Biochemist: The target is an HPF/RaiA family ribosome-associated protein from a Deltaproteobacteria bacterium: MVTSGKRDGVVVDAPRNASPRQQEELGAFARHCIHRIEKELGTHDRWAIRISTTASGYTSYVEVHHLGVMLEMSGTGADGELATLDAMVRVEQLLRERRG

The starting binder is an antibody Fv: VH: EVQLQESGPSLVKPSQTLSLTCSVTGDSITHDRWSWIRKFPGNKLEYMGYISNSGGAHYHPSLKSRISITRDTSKNQYYLQLNSVTTEDTATYYCARGSMDYWGQGTSVTVSS VL: DIVLTQSPATLSVTPGDSVSLSCRASQSVRELVHWYQQKSHESPRLLIKYIDYKLSGIPSRFSGSGSGTDFTLSINSVETEDFGMYFCQQMLNGLTTFGGGTKLEIK

Where does it sit?

Structural biologist: Across a helical stretch from Arg21 to Arg36, another around Leu82 and Leu85, and neighboring loops and strands, including Tyr58, Ala78 and Asp79. Numbering is sequential along each chain. Antibody residues are called heavy or light; all others are the target's. Every structure, and every verdict on binding, is computed rather than measured.

Biochemist: Would heavy asparagine 53 to methionine, light arginine 30 to methionine and light tyrosine 53 to serine hurt the grip?

Structural biologist: Yes, predicted binding weakens greatly. Originally, heavy Asn53 rests on Tyr58, light Arg30 grazes Val89, and light Tyr53 lies against Phe29 and His32. Losing that ring may matter, but this candidate has no reliable pose to inspect.

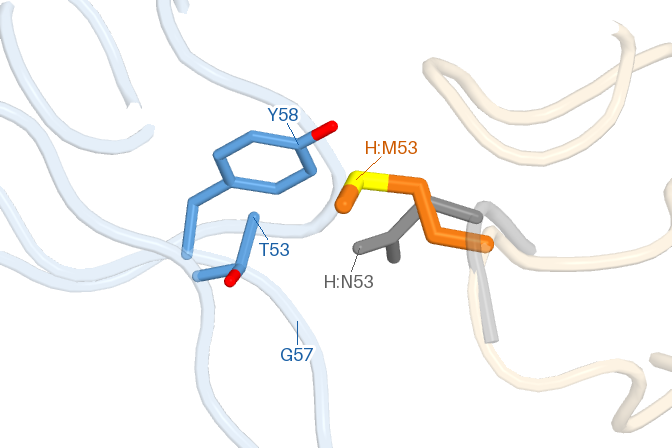
Heavy asparagine 53 to methionine, overlaid on the earlier pose near Thr53, Gly57 and Tyr58, with old side chains gray, new ones orange and target residues blue. In every panel, a dashed line is a polar contact in that particular model; a bond that most other predictions lack is treated as absent in the text.

Biochemist: With heavy arginine 33 to tyrosine and heavy asparagine 53 to histidine, does it bind more tightly than the running best?

Structural biologist: No, about as tightly in the prediction, so the starting design stays. In CDR-H1, heavy Tyr33 gives up arginine's salt bridge to Asp79 and packs against it and Ala78. In CDR-H2, heavy His53 keeps Tyr58, adds Gly57 and hydrogen-bonds to the Thr54 backbone. Gains and losses may cancel.

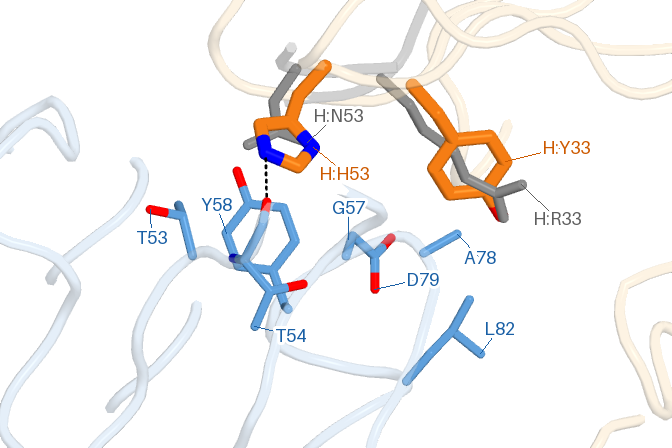
Heavy arginine 33 to tyrosine and asparagine 53 to histidine, with Thr54, Tyr58, Ala78 and Asp79.

Biochemist: Tell me what heavy tyrosine 50 to phenylalanine, heavy asparagine 53 to glutamine and light aspartate 52 to glutamine do to affinity.

Structural biologist: They lower predicted affinity. Heavy Tyr50 only brushes Ala78 and heavy Asn53 meets Tyr58, whereas light Asp52 hydrogen-bonds to His32 and pairs with Arg36. Neutral glutamine cannot form that salt bridge, a plausible cost, though the new pose is too uncertain to tell.

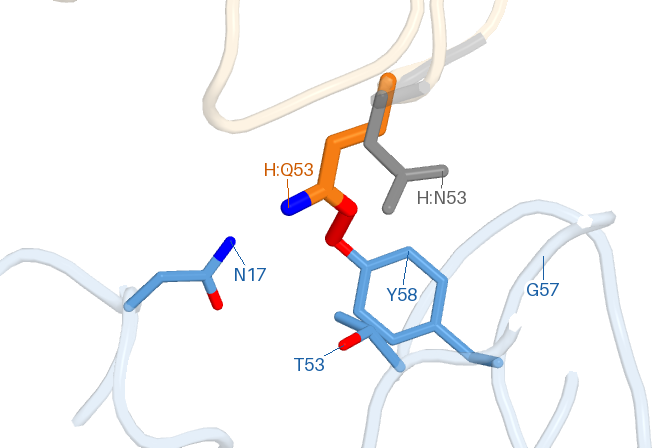
Heavy asparagine 53 to glutamine, with Asn17, Thr53, Gly57 and Tyr58.

Biochemist: Would heavy serine 52 to glutamine, heavy methionine 100 to proline and light tyrosine 53 to phenylalanine hurt binding?

Structural biologist: No, they are predicted to improve it, making this the running best. Heavy Gln52 reaches the backbones of Ser56 and Ala78, where the shorter serine had no lasting contact. Light Phe53 keeps Phe29 and His32 and adds Ala28, a largely nonpolar patch. Heavy position 100 makes no stable contact either way. Elsewhere, light Tyr50 gains a hydrogen bond to Glu81, while the heavy His31 backbone loses those to Gln22 and Tyr58. The three mutations share the credit.

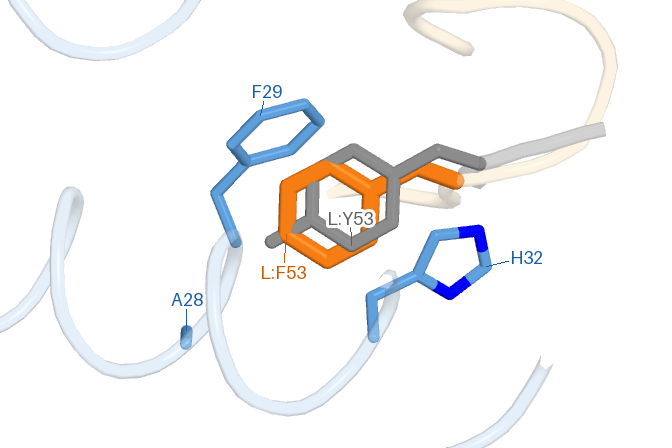
Light tyrosine 53 to phenylalanine, with Ala28, Phe29 and His32.

Biochemist: Do heavy aspartate 32 to serine and heavy asparagine 53 to histidine give tighter binding than the running best?

Structural biologist: No, modelled binding is similar, so neither is kept. Heavy Ser32 removes a negative charge near Asp79 and preserves the backbone hydrogen bond to Tyr58. Heavy His53 extends beyond Tyr58 to Thr53, Thr54 and Gly57. Both look helpful, yet bring no evident gain.

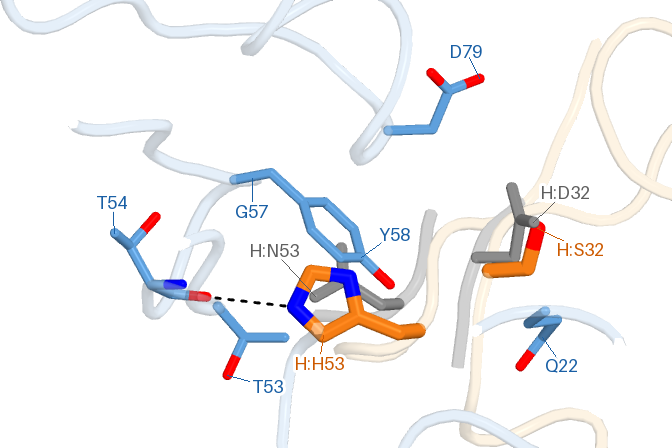
Heavy aspartate 32 to serine and asparagine 53 to histidine, with Thr54, Tyr58 and Asp79.

Biochemist: What do heavy glutamine 52 to leucine and light glutamate 31 to leucine do to affinity?

Structural biologist: They leave predicted affinity about unchanged and are not kept. Heavy Leu52 swaps hydrogen bonds to the target backbone for packing on Ala78. Light Leu31 surrenders the Arg36 salt bridge but rests against Arg36 and Leu85. Nonpolar contact may compensate for the polar losses.

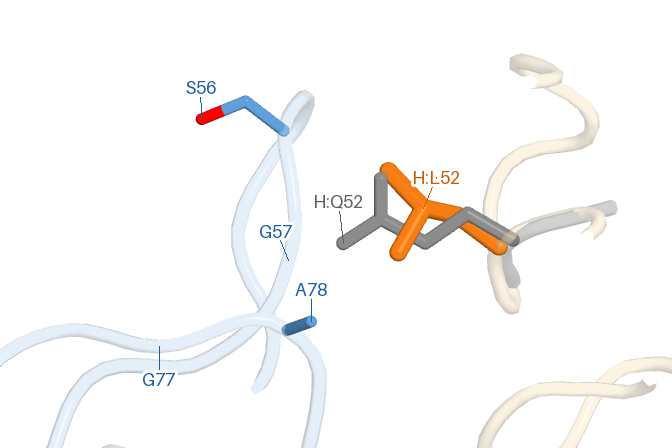
Heavy glutamine 52 to leucine, with Ser56, Gly57, Gly77 and Ala78.

Biochemist: Would heavy aspartate 32 to asparagine with light glutamate 31 to leucine weaken the grip?

Structural biologist: No, predicted binding holds steady, and the running best stands. Heavy Asn32 sheds the charge near Asp79 and keeps the backbone bond to Tyr58. Light Leu31 only skims Arg36 and Leu85, suggesting that glutamate's salt bridge is dispensable.

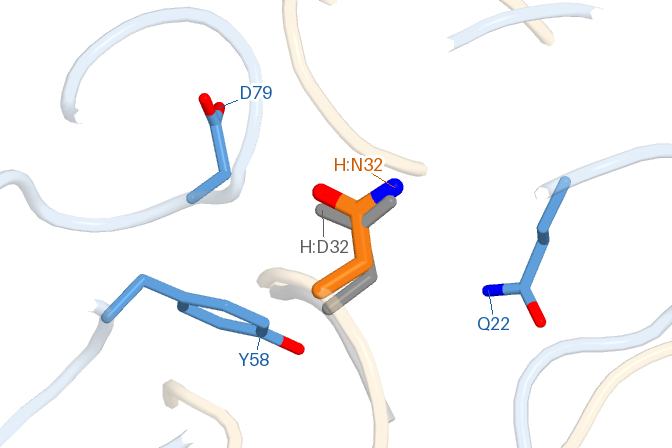
Heavy aspartate 32 to asparagine, with Gln22, Tyr58 and Asp79.

Biochemist: Does a candidate with heavy histidine 31 to threonine, light arginine 30 to glutamine and light glutamate 31 to leucine bind more tightly?

Structural biologist: Yes, more tightly by prediction, and all three carry forward. Heavy Thr31 keeps histidine's contact with Asn17 and adds a hydrogen bond to Gln22. Light position 30 has no stable contact before or after, and light Leu31 again trades the salt bridge for glancing contacts. Heavy Asp27 gains a bond to Ser19, while heavy Ser54 loses one to the Ala55 backbone. Threonine's hydroxyl is a plausible contributor, but is not tested alone.

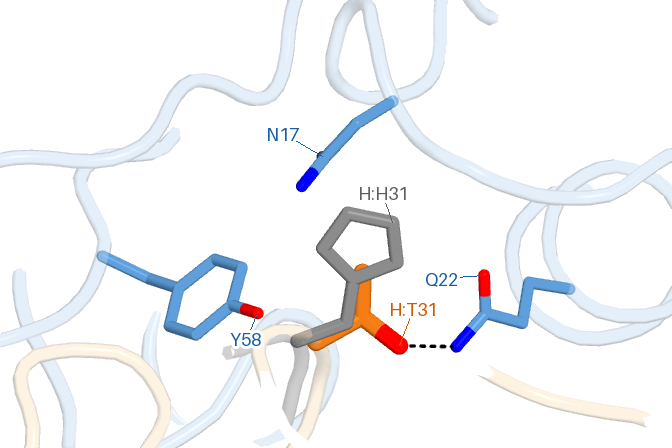
Heavy histidine 31 to threonine, with Asn17, Gln22 and Tyr58.

Biochemist: Tell me what heavy glycine 26 to serine, heavy tyrosine 102 to arginine and light phenylalanine 53 to serine do to affinity.

Structural biologist: They lower it sharply in the prediction, leaving no trustworthy pose. In the running best, heavy Gly26 grazes Arg21, heavy Tyr102 hydrogen-bonds to Glu25, and light Phe53 covers Ala28, Phe29 and His32. Both candidates with light Ser53 fare badly, suggesting that patch needs a ring, although each carries other mutations.

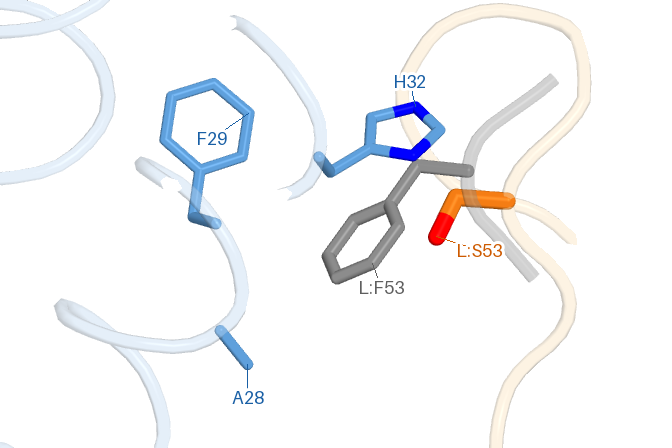
Light phenylalanine 53 to serine, with Ala28, Phe29 and His32.

Biochemist: Would light tyrosine 50 to histidine and light aspartate 52 to glutamate hurt binding?

Structural biologist: Yes, predicted binding falls steeply. In CDR-L2, light Tyr50 packs against Phe29, Glu81, Leu82 and Leu85, and its backbone bonds to Arg36. The smaller, more polar histidine retains only Phe29 and Leu85. Light Glu52 keeps the Arg36 salt bridge but loses the His32 hydrogen bond. Heavy-chain contacts shift both ways, but poorer filling of this hydrophobic surface probably contributes.

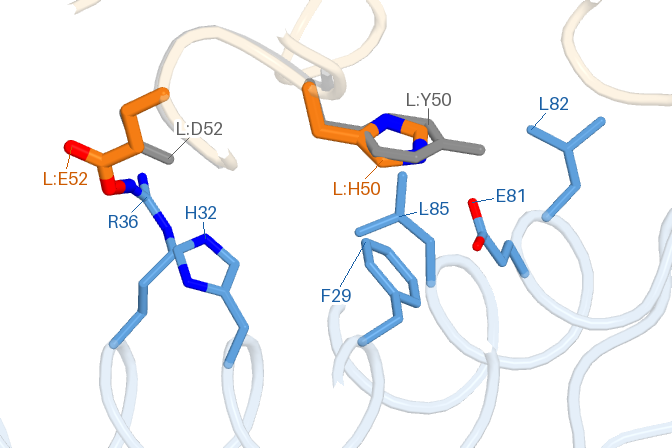
Light tyrosine 50 to histidine and aspartate 52 to glutamate, with Phe29, His32, Arg36, Leu82 and Leu85.

Biochemist: Do heavy aspartate 27 to histidine and heavy aspartate 32 to glutamine tighten binding?

Structural biologist: No, they are expected to loosen it. Heavy His27 still meets Gln22 but loses aspartate's Arg21 salt bridge and Ser19 hydrogen bond. Heavy Gln32 preserves the backbone bond to Tyr58. Heavy Thr31 and heavy Tyr102 also lose hydrogen bonds. Since other neutral replacements at heavy 32 seem tolerated, I suspect heavy 27.

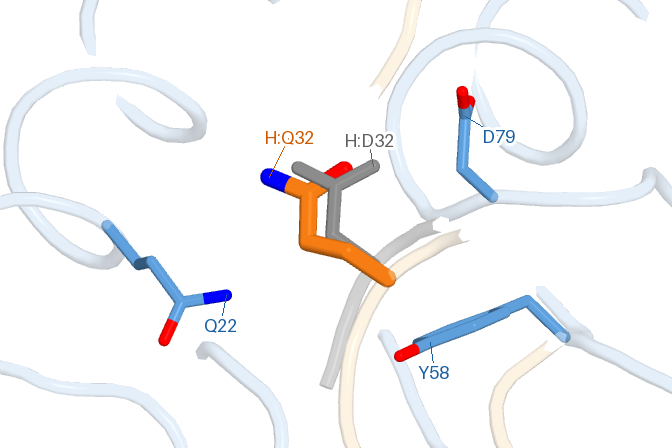
Heavy aspartate 32 to glutamine, with Gln22, Tyr58 and Asp79.

Biochemist: What do heavy aspartate 32 to serine and heavy arginine 33 to phenylalanine do to affinity?

Structural biologist: They raise predicted affinity, giving a new running best. Heavy Phe33 exchanges the Asp79 salt bridge for packing across Ala78, Asp79 and Leu82. Heavy Ser32 keeps the backbone bond to Tyr58 and removes the acid near Asp79, which may matter more once the neighboring arginine is gone. Heavy Asp27 and heavy Ser54 gain bonds to Gln22 and the Ala55 backbone. Earlier candidates with heavy Ser32 or heavy Tyr33 only break even, so the pairing, or phenylalanine's contact with Leu82, may be what helps.

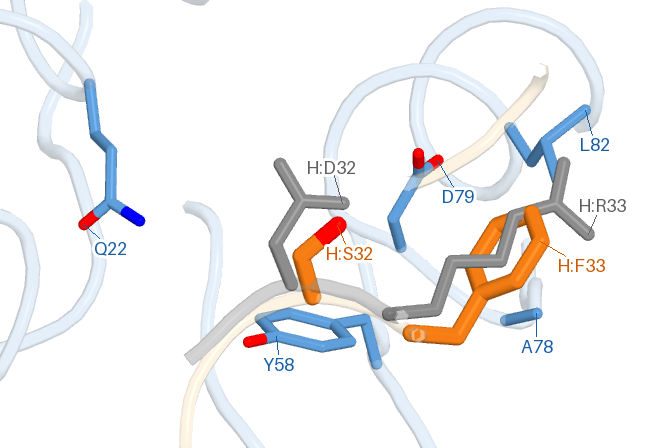
Heavy aspartate 32 to serine and arginine 33 to phenylalanine, with Tyr58, Ala78, Asp79 and Leu82.

Biochemist: Would light leucine 32 to alanine, light valine 33 to leucine and light lysine 54 to arginine hurt the grip?

Structural biologist: Yes, modelled binding weakens. Light Leu32 brushes Leu82 and Leu85, and alanine loses that touch. The other positions have no lasting target contact before or after. So small a difference hardly explains the result; altered loop support is possible.

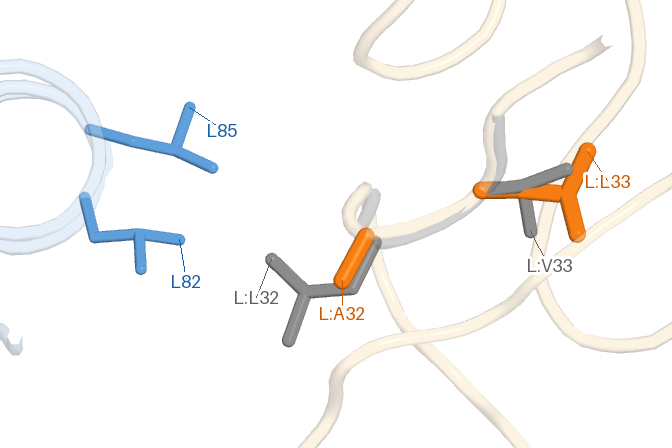
Light leucine 32 to alanine and valine 33 to leucine, with Leu82 and Leu85.

Biochemist: Do heavy glutamine 52 to leucine and heavy asparagine 53 to histidine bind the target more tightly?

Structural biologist: No, about equally in the prediction, so neither is adopted. Heavy Leu52 trades the bond to the Ser56 backbone for packing on Ala78. Heavy His53 retains Gly57 and Tyr58 and adds Thr53 and Thr54. This loop apparently accepts different chemistries.

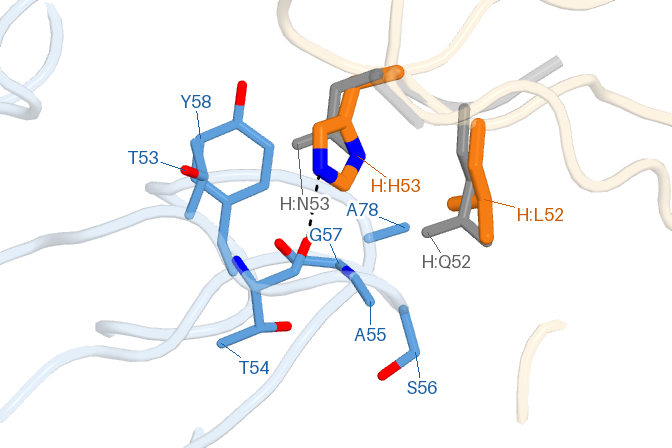
Heavy glutamine 52 to leucine and asparagine 53 to histidine, with Thr54, Ser56, Tyr58 and Ala78.

Biochemist: Tell me what heavy asparagine 53 to histidine, light leucine 32 to alanine and light valine 33 to leucine do to affinity.

Structural biologist: They lower predicted affinity. Heavy His53 makes the same additions, but light Ala32 and light Leu33 have no stable target contact. Light Met91 also leaves Leu82, and light Tyr50 loses its backbone bond to Arg36. That light-chain pair recurs in two weaker candidates, making it the likelier cause.

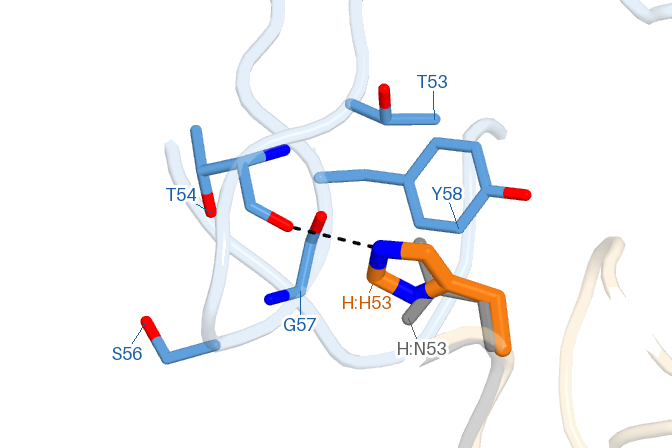
Heavy asparagine 53 to histidine, with Thr53, Thr54, Gly57 and Tyr58.

Biochemist: Would heavy asparagine 53 to histidine with light methionine 91 to leucine hurt binding?

Structural biologist: Yes, it is predicted to weaken. In CDR-L3, light Met91 packs against Leu82; the shorter, branched leucine does not. Heavy His53 bonds to the Thr54 backbone instead of Gly57. As that histidine appears in several unchanged candidates, methionine's lost reach is the stronger suspect.

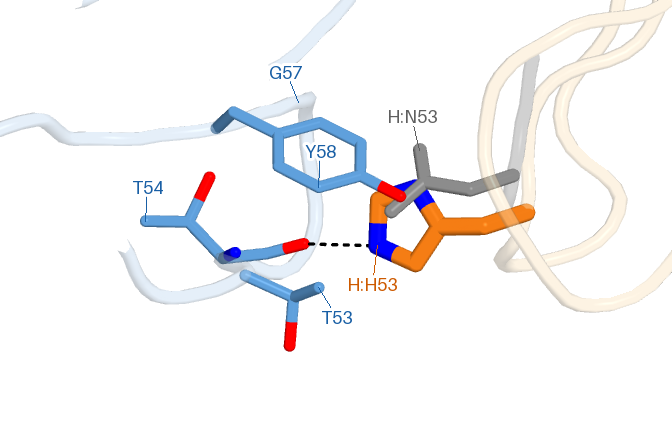
Heavy asparagine 53 to histidine, with Thr53, Thr54, Gly57 and Tyr58.

Biochemist: Do heavy aspartate 27 to tyrosine and heavy glutamine 52 to phenylalanine give tighter binding?

Structural biologist: No, far weaker by prediction. Heavy Tyr27 keeps Gln22 but loses the Arg21 salt bridge, as histidine does there. Heavy Phe52 leans on Ser56 instead of bonding to its backbone. Leucine seems tolerated without that bond, so the missing acid or the rings' bulk may be responsible.

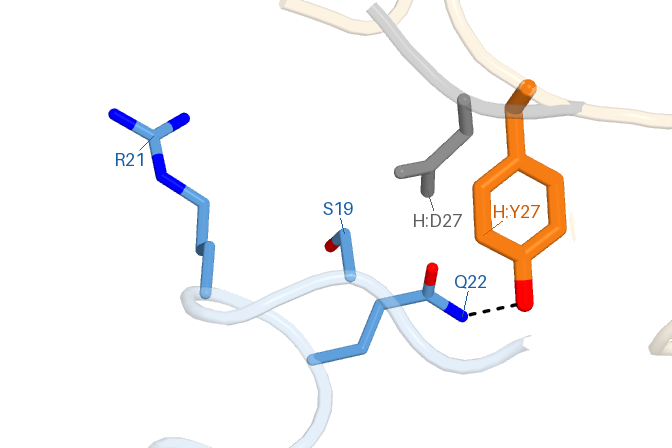
Heavy aspartate 27 to tyrosine, with Ser19, Arg21 and Gln22.

Biochemist: What do heavy serine 32 to proline, heavy arginine 97 to histidine and light lysine 49 to leucine do to affinity?

Structural biologist: They lower predicted affinity drastically, and no dependable pose emerges. Heavy Arg97, though close to the like-charged Arg21, pairs with Glu25, and light Lys49, in the framework, pairs with Glu81. Both salt bridges presumably go, while proline could distort the backbone that bonds to Tyr58. Their effects cannot be separated.

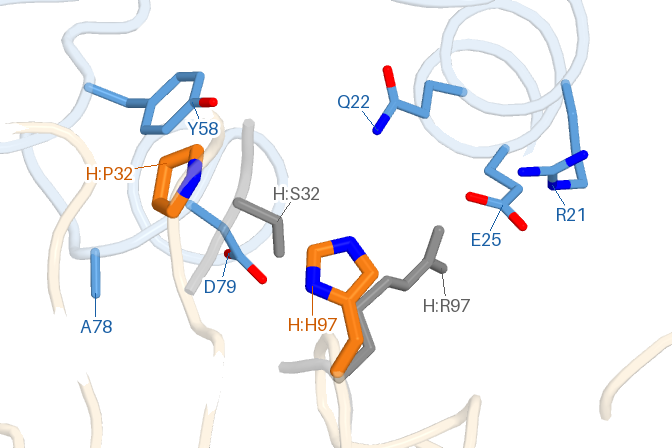
Heavy serine 32 to proline and arginine 97 to histidine, overlaid on the earlier pose near Arg21, Glu25 and Tyr58.

Biochemist: Which design is best overall?

Structural biologist: The one with heavy Thr31, Ser32, Phe33, Gln52 and Pro100, plus light Gln30, Leu31 and Phe53. It has a confidently modelled interface and far better predicted binding than the start: VH: EVQLQESGPSLVKPSQTLSLTCSVTGDSITTSFWSWIRKFPGNKLEYMGYIQNSGGAHYHPSLKSRISITRDTSKNQYYLQLNSVTTEDTATYYCARGSPDYWGQGTSVTVSS VL: DIVLTQSPATLSVTPGDSVSLSCRASQSVQLLVHWYQQKSHESPRLLIKYIDFKLSGIPSRFSGSGSGTDFTLSINSVETEDFGMYFCQQMLNGLTTFGGGTKLEIK

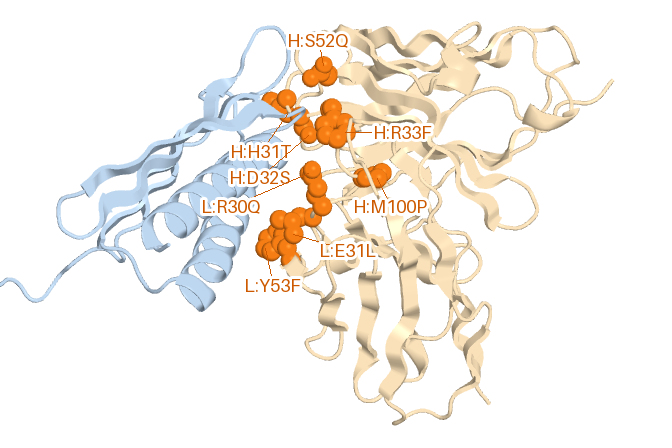
The whole final complex, target pale blue and binder pale orange, with side chains that differ from the start as orange spheres.

Biochemist: What does this target want from a binder?

Structural biologist: The predictions favor aromatic coverage of its hydrophobic surface: light Tyr50 over Phe29, Leu82 and Leu85, light Phe53 over Ala28, Phe29 and His32, and heavy Phe33 over Ala78 and Leu82, with light Met91 also reaching Leu82.

Around that, they favor acids at heavy 27 and light 52, facing Arg21 and Arg36, and bases at heavy 97 and light 49, facing Glu25 and Glu81. Small polar residues suit heavy 31 and 32, beside Gln22 and Tyr58. Heavy 52 accepts glutamine or leucine, and heavy 53 asparagine or histidine. The salt bridges from heavy 33 and light 31 appear expendable.

Because mutations come in groups, the warnings are inferences too. The predictions disfavor shrinking the light-chain rings, shortening light Met91, changing light Leu32 and Val33 together, introducing proline at heavy 32, and removing the charges that face Arg21, Glu25 and Glu81, or the one at light 52.